Interviewer: The target is the Gfo/Idh/MocA-like oxidoreductase N-terminal domain-containing protein from Poribacteria bacterium.

Target sequence: MTLKWGVLGAGSVAQRRAMPAINKAKNAELHALLSRNTDRAKQLADEYGAIKAYTTVDALLADDALDAIYISTPVHLHCEQVVAAAERGLHVLCDKPMALTPQE

Starting minibinder: SRHDFVFVVIIEYFYENDDEDAEVVSGFTLTVIIITKDETRTYELFVPAPNGTFTKEEVIALSVELILQLIENFERGDRRVRVGDIELVLN

Computed backbone of the complex, before any changes:
Amino acid sequence: MTLKWGVLGAGSVAQRRAMPAINKAKNAELHALLSRNTDRAKQLADEYGAIKAYTTVDALLADDALDAIYISTPVHLHCEQVVAAAERGLHVLCDKPMALTPQE
Amino acid sequence: SRHDFVFVVIIEYFYENDDEDAEVVSGFTLTVIIITKDETRTYELFVPAPNGTFTKEEVIALSVELILQLIENFERGDRRVRVGDIELVLN
Repeated sequence: MTLKWGVLGAGSVAQRRAMPAINKAKNAELHALLSRNTDRAKQLADEYGAIKAYTTVDALLADDALDAIYISTPVHLHCEQVVAAAERGLHVLCDKPMALTPQE
Repeated sequence: SRHDFVFVVIIEYFYENDDEDAEVVSGFTLTVIIITKDETRTYELFVPAPNGTFTKEEVIALSVELILQLIENFERGDRRVRVGDIELVLN
């Protein structure tokens, strides 16, 4: 059984850690990623082997092929994005940055 | 929906000198949140680095594999989950 992963955010953490980690993990597949710039999204999808590249969160979360989401966006967006993904039945993995505040 | 339950896993890294830019960490905590229609349960697991350090890439890879094991074991009713050196008992 192979879980299909999306990466929400394509910053340096996603490029250096999350996408390689998903590609290395057993029974996991990098399916989709999000970058706000269309050309950059396509470039990153080709580089890391993602099947889909999206420019909006809604489009990424609407991809019915996804099983799980890794969130690597700025910390102030994490709570909102975790809730949105969980409401769509997606499993979520994220790391807790040191700057995360209680109101998030 | 896709599943009757959702796992939310949050990684917290421990650094030797509060250097959060470091690629390696001295250990990590996984907070596992299990969301069902009836309830939400939270578990914490601390994973020390007994013989060295972890890279953040390794931690993420282990966490990705853990989520699949959680799904499979939760479907069987098995509350014990093990990935590499990580063992978690969900009660």

Designer: Every structure and effect on binding here is predicted by a model, not measured.

Interviewer: True or false: F7L+E23K+A61H weakens the binder.

Designer: False; predicted binding barely shifts, so the parent stays. Binder L7 keeps the first strand's hydrogen bonds to target H91 and V92. Loop residue K23 loses the salt bridge to target R17, while H61 on the binder's helix reaches target K24 and A25, perhaps compensating.

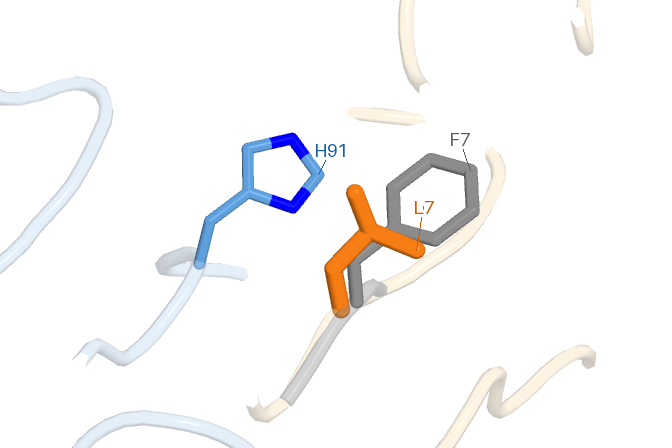
F7L beside target H91, with the old side chain gray, the new one orange and target residues blue. Each close-up shows one of several predicted models, with close polar atoms joined by dashes; the text counts only contacts that most of the models share.

Interviewer: Is the effect of R2L+A61E+I71V on affinity positive, negative or null?

Designer: Positive, as predicted, and this becomes the parent. Binder E61 extends from target A21 to K24 and A25, plausibly suiting the lysine's charge. Binder V71 trades target L3 for M1, which binder E72 also engages. L2 gives up a salt bridge to target D64. No single replacement can take the credit.

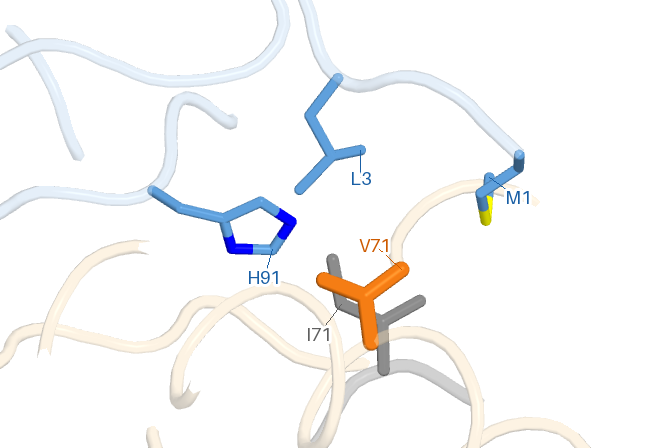
I71V with target M1, L3 and H91.

Interviewer: Does F5N+V6L+F7Y favour binding or disfavour it?

Designer: Neither, the model suggests, so none is kept. The larger L6 adds contact with target L90 and H91, but binder V8 loses target V82. Y7 preserves the strand pairing, and N5 only grazes target H91, as phenylalanine does.

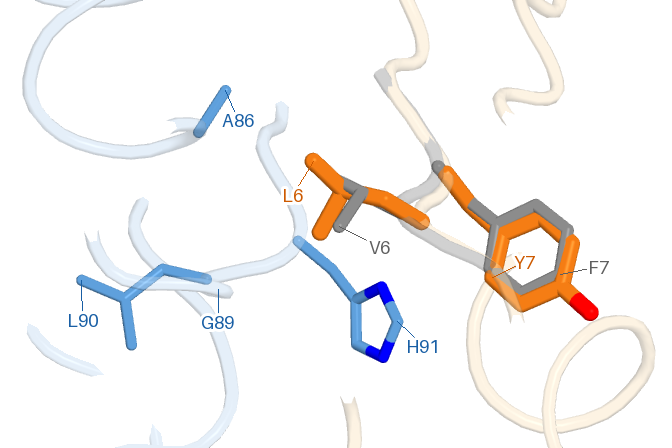
V6L+F7Y with target A86, G89, L90 and H91.

Interviewer: What is the net effect of F7H+V9I+E12D?

Designer: A predicted loss in binding. Binder positions 7 and 9 lose their backbone hydrogen bonds to target H91, V92 and C94. These join the two proteins' strands edge to edge, so their loss probably outweighs D12's new contact with target P97.

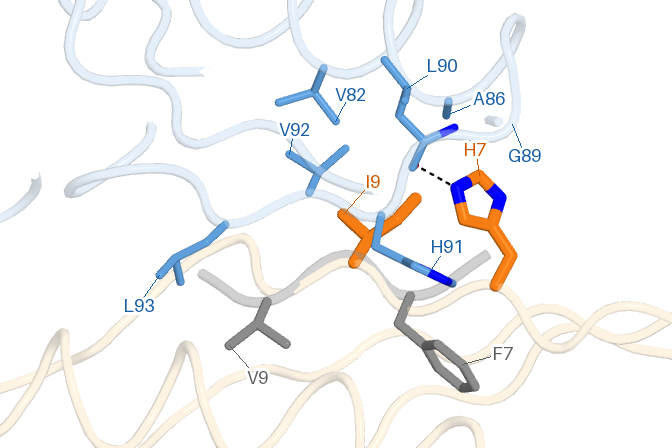
F7H+V9I near target H91, V92 and L93.

Interviewer: Does E23Y+K56D+E72Q improve complementarity at the interface?

Designer: No, modelled binding is about unchanged. Binder D56 turns a like-charge pairing with target R17 into a salt bridge, but Y23 forfeits the existing bridge to that arginine, so the effects may cancel. Q72 still touches target M1, without the hydrogen bond.

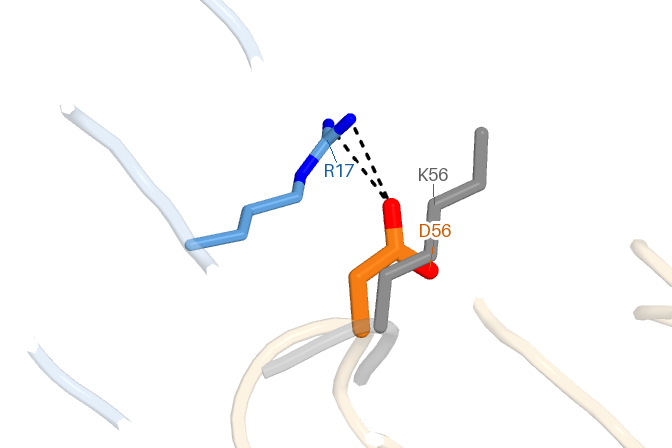
K56D beside target R17.

Interviewer: True or false: V9I+E20P+V71I makes a weaker binder.

Designer: False; computed binding hardly moves. Binder I9 keeps the strand pairing here, so isoleucine need not disrupt it. P20 lets go of target M98, and I71 shifts from target M1 back to L3.

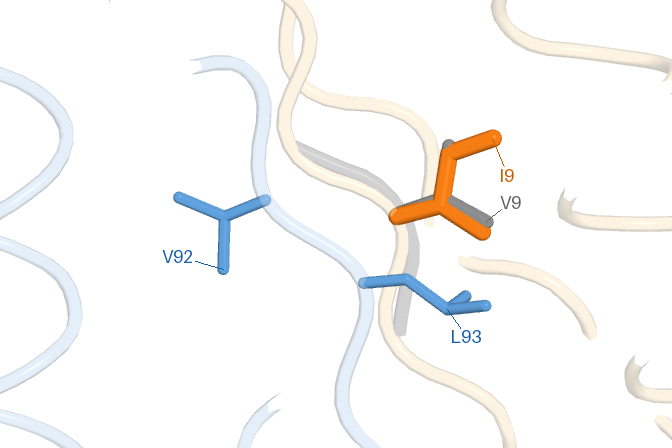
V9I with target V92 and L93.

Interviewer: Is V8L+V64W+E65F positive, negative or null for affinity?

Designer: Strongly negative in the prediction. Binder V64 sits against target W5 and A25, whereas tryptophan leaves A25 for target I22 and L93. F65 loses target A25 too, and binder E57 and I60 lose target A21. L8 keeps valine's partners, so I suspect added bulk displaces the helix.

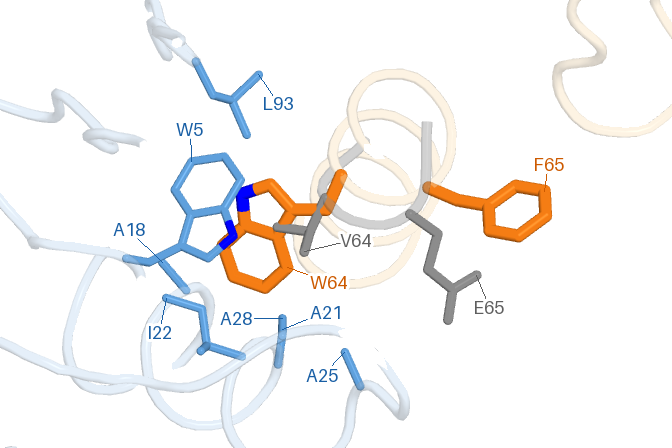
V64W+E65F among target W5, A21, I22, A25 and L93.

Interviewer: Does D18E+I60M+E72D favour binding or disfavour it?

Designer: Neither, by prediction. Flexible M60 occupies isoleucine's place against target R17, A18, A21 and Y70. The shorter D72 loses target M1, while binder E61 gains a salt bridge to target K24. Binder position 18 makes no lasting contact either way.

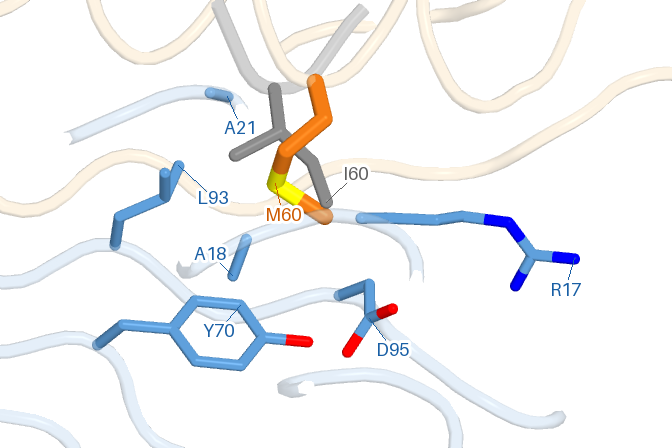
I60M among target R17, A18, A21 and Y70.

Interviewer: What is the net effect of altering the parent with F14H+E57Q+E61A?

Designer: Essentially none on expected binding. Binder Q57 loses the salt bridge to target K24, and A61 retains only target A21, suggesting that engaging this lysine is optional. Binder position 14 remains outside the interface.

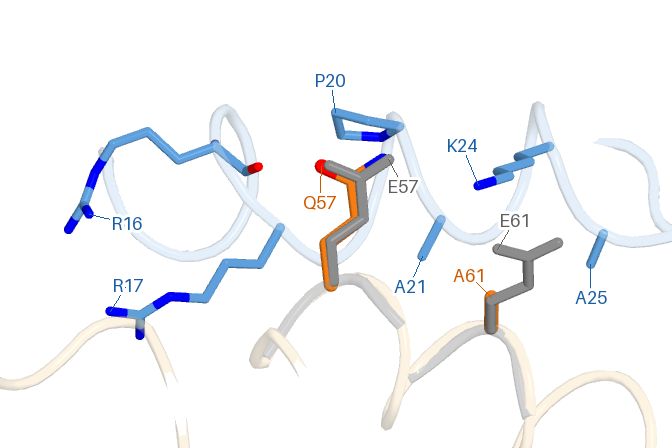
E57Q+E61A with target P20, A21, K24 and A25.

Interviewer: Does I33T+Y43T+E57A improve the fit to the target?

Designer: Yes, predicted binding improves, and this variant becomes the parent. Binder A57 touches target R17 in place of A21 and K24. Positions 33 and 43, on the binder's second and third strands, have no stable target contact before or after. The contacts don't explain the gain.

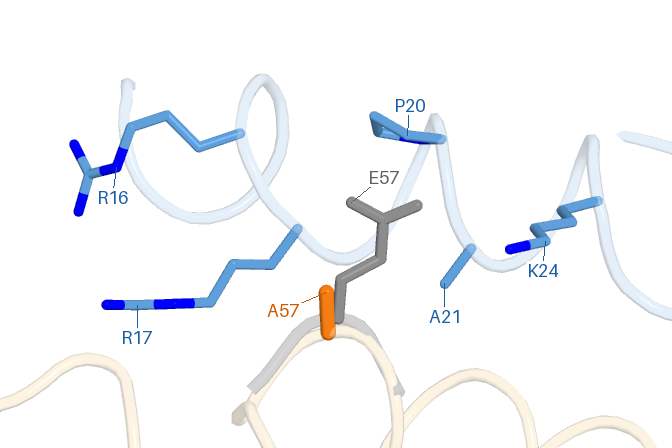
E57A with target R17, A21 and K24.

Interviewer: True or false: L2R+V8I+E16P weakens binding.

Designer: False; the prediction is much the same. Binder R2 hydrogen-bonds to the backbone of target D64 and L66, without evident benefit. I8 keeps valine's contacts with target V82 and V92, and binder P16 lies off the interface.

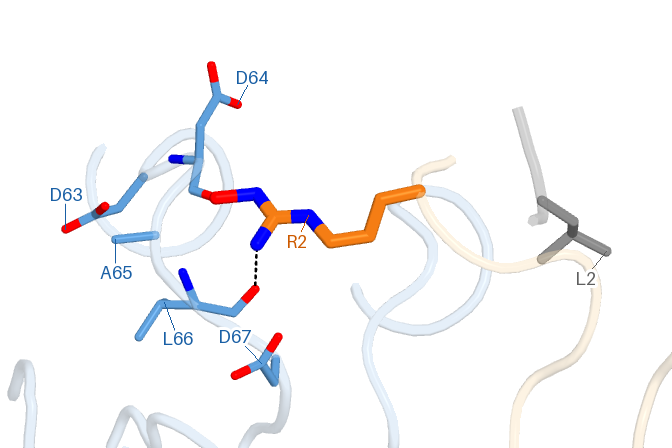
L2R near target D64 and L66, with the old binder laid onto the new pose.

Interviewer: Is the effect of V6S+V9I+E61A positive, negative or null?

Designer: Null for modelled affinity. Binder S6 exchanges nonpolar packing around target A86 for a hydrogen bond to the backbone of target L90. With A61, the helix loses contact around target A21 and A25, but I9 holds the strand pairing.

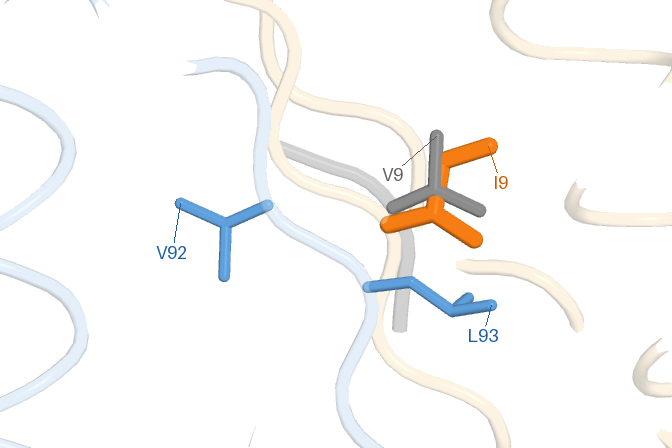
V9I beside target V92 and L93.

Interviewer: Does V9S+E12K+D21A favour binding or disfavour it?

Designer: It is predicted to disfavour it. Binder S9 keeps its backbone hydrogen bonds but no longer covers the hydrophobic target L93. K12 replaces a salt bridge to target K96 with a like charge. Either could account for the decline, while binder position 21 has no regular target partner.

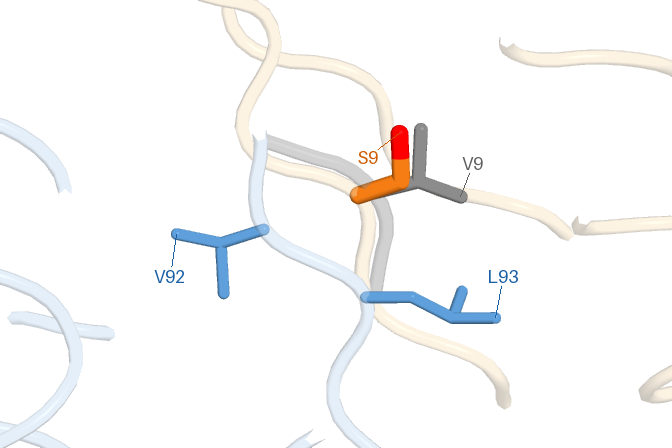
V9S with target V92 and L93.

Interviewer: What is the net effect of V8I+I10D+D85P?

Designer: A gain in computed binding, making this the parent. Binder I8 offers a larger nonpolar group to target V82 and V92, though it also appears in an earlier neutral variant. D10 touches target C94 instead of K96, and binder P85 sits in a loop outside the interface. The cause remains unclear.

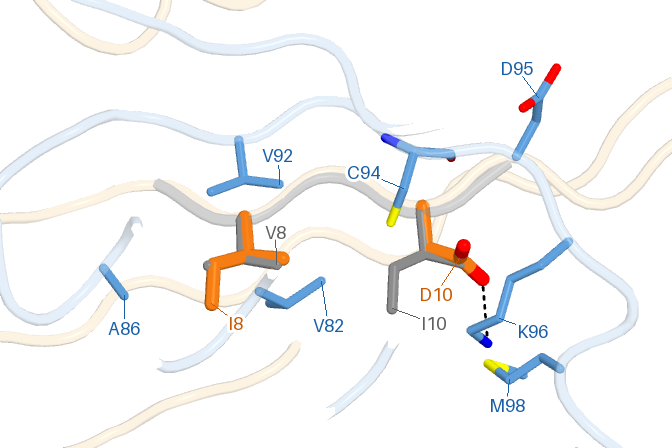
V8I+I10D with target V82, V92, C94 and K96.

Interviewer: Does A57Y+E72L+E75D improve complementarity?

Designer: No, predicted binding is far worse, and the model cannot place the binder reliably. In the parent's helix, A57 skims target R17 and A21, E72 rests on target M1, and E75 has no settled target contact. Without trustworthy new contacts, I cannot assign the blame.

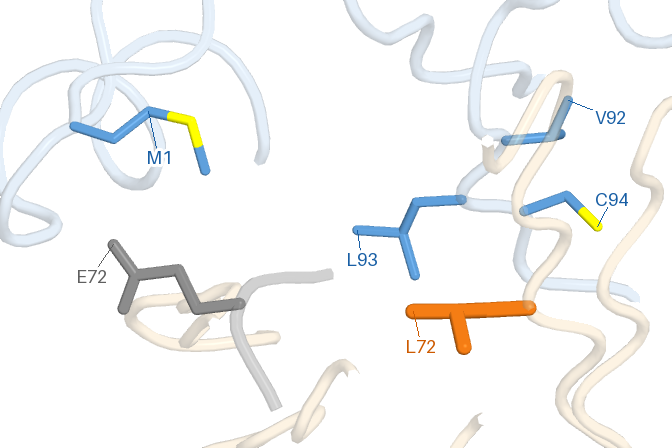
E72L with target M1, V92, L93 and C94, the variant laid onto the parent's pose.

Interviewer: True or false: E61Q+E65Q+I67F makes the binder weaker.

Designer: False; expected binding barely changes. Binder Q61 keeps glutamate's contacts, and Q65 still hydrogen-bonds to the backbone of target K26, so neither charge seems essential. F67 fits against target W5, H91 and L93 as isoleucine does, adding V92.

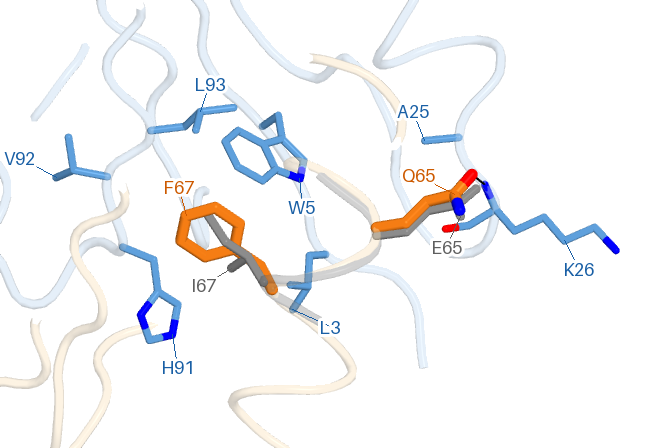
E65Q+I67F with target W5, A25, K26, H91 and L93.

Interviewer: Is F7L+I11A+I67F positive, negative or null for affinity?

Designer: Heavily negative in the model. Binder A11 keeps its backbone bond to target C94 but loses isoleucine's packing on target L93 and D95, and binder Y13 also leaves that aspartate. L7 stays paired, and F67 spreads to target L3 and A68. Both occur in neutral variants, which points to I11A, though a combined effect is possible.

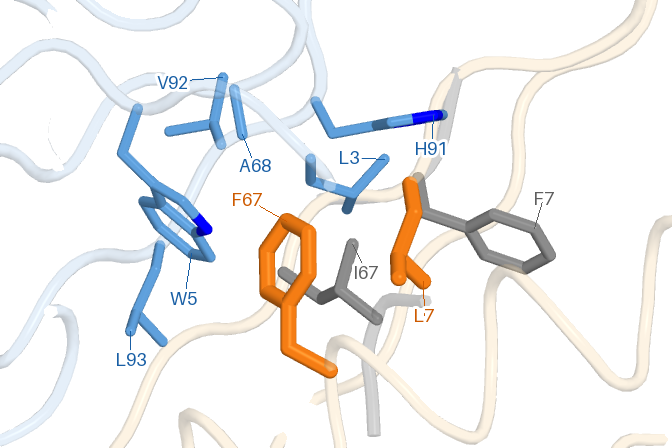
F7L+I67F among target L3, W5, A68, H91 and L93.

Interviewer: Does L2V+D10E+V71A favour binding or disfavour it?

Designer: Neither, going by the prediction. The longer binder E10 reaches target K96 as well as C94, while the smaller A71 nearly loses target H91. V2 merely brushes target R88 and G89.

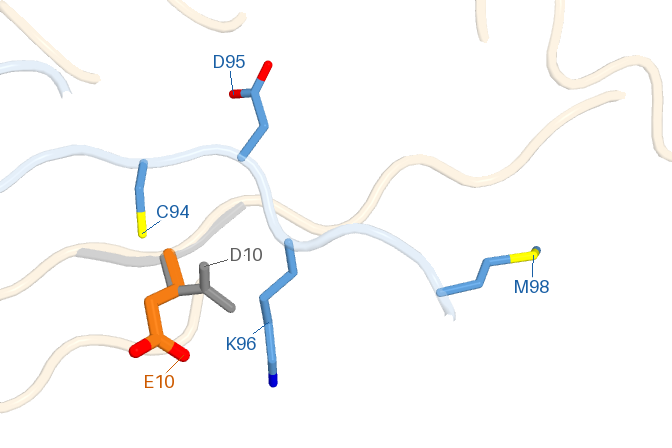
D10E with target C94, D95, K96 and M98.

Interviewer: Which design comes out best overall?

Designer: The one carrying R2L+A61E+I71V, I33T+Y43T+E57A and V8I+I10D+D85P. It is predicted to bind far better than the start, with a confidently modelled interface.

Its sequence: SLHDFVFIVDIEYFYENDDEDAEVVSGFTLTVTIITKDETRTTELFVPAPNGTFTKAEVIELSVELILQLVENFERGDRRVRVGPIELVLN

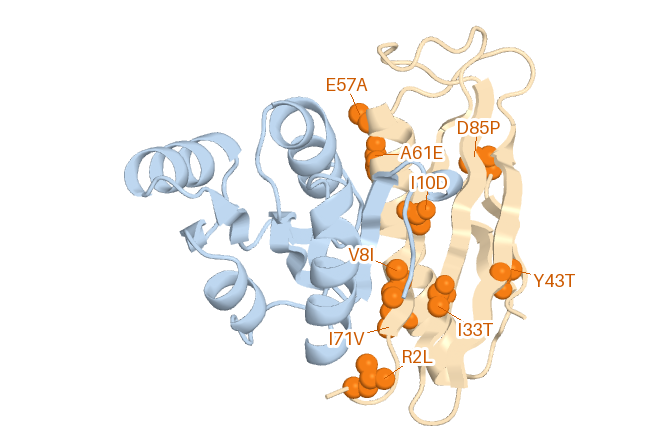
The whole final complex, target pale blue and binder pale orange, with side chains that differ from the start as orange spheres.

Interviewer: What does this target want from a binder?

Designer: The predictions favour a strand whose backbone at positions 7, 9 and 11 pairs with the target stretch from H91 to C94. Its side chains appear to matter too: valine or isoleucine at 9 and isoleucine at 11 to cover target L93, and valine or isoleucine at 8 against target V82 and V92. Binder Y13 meets target D95, and position 10 accepts an acid.

They also favour a helix with a hydrophobic face. That means isoleucine or methionine at binder 60 against target A18, A21 and Y70, a compact valine at 64 and isoleucine or phenylalanine at 67 against target W5, and leucine at 68 against target L3. Charges facing target R17 and K24 look negotiable.

The predictions argue against breaking the strand pairing, shrinking binder 9 or 11, or putting large aromatics at 64 and 65. Replacing binder E12 and introducing A57Y+E72L+E75D also call for caution. Each warning is inferred from replacements made together.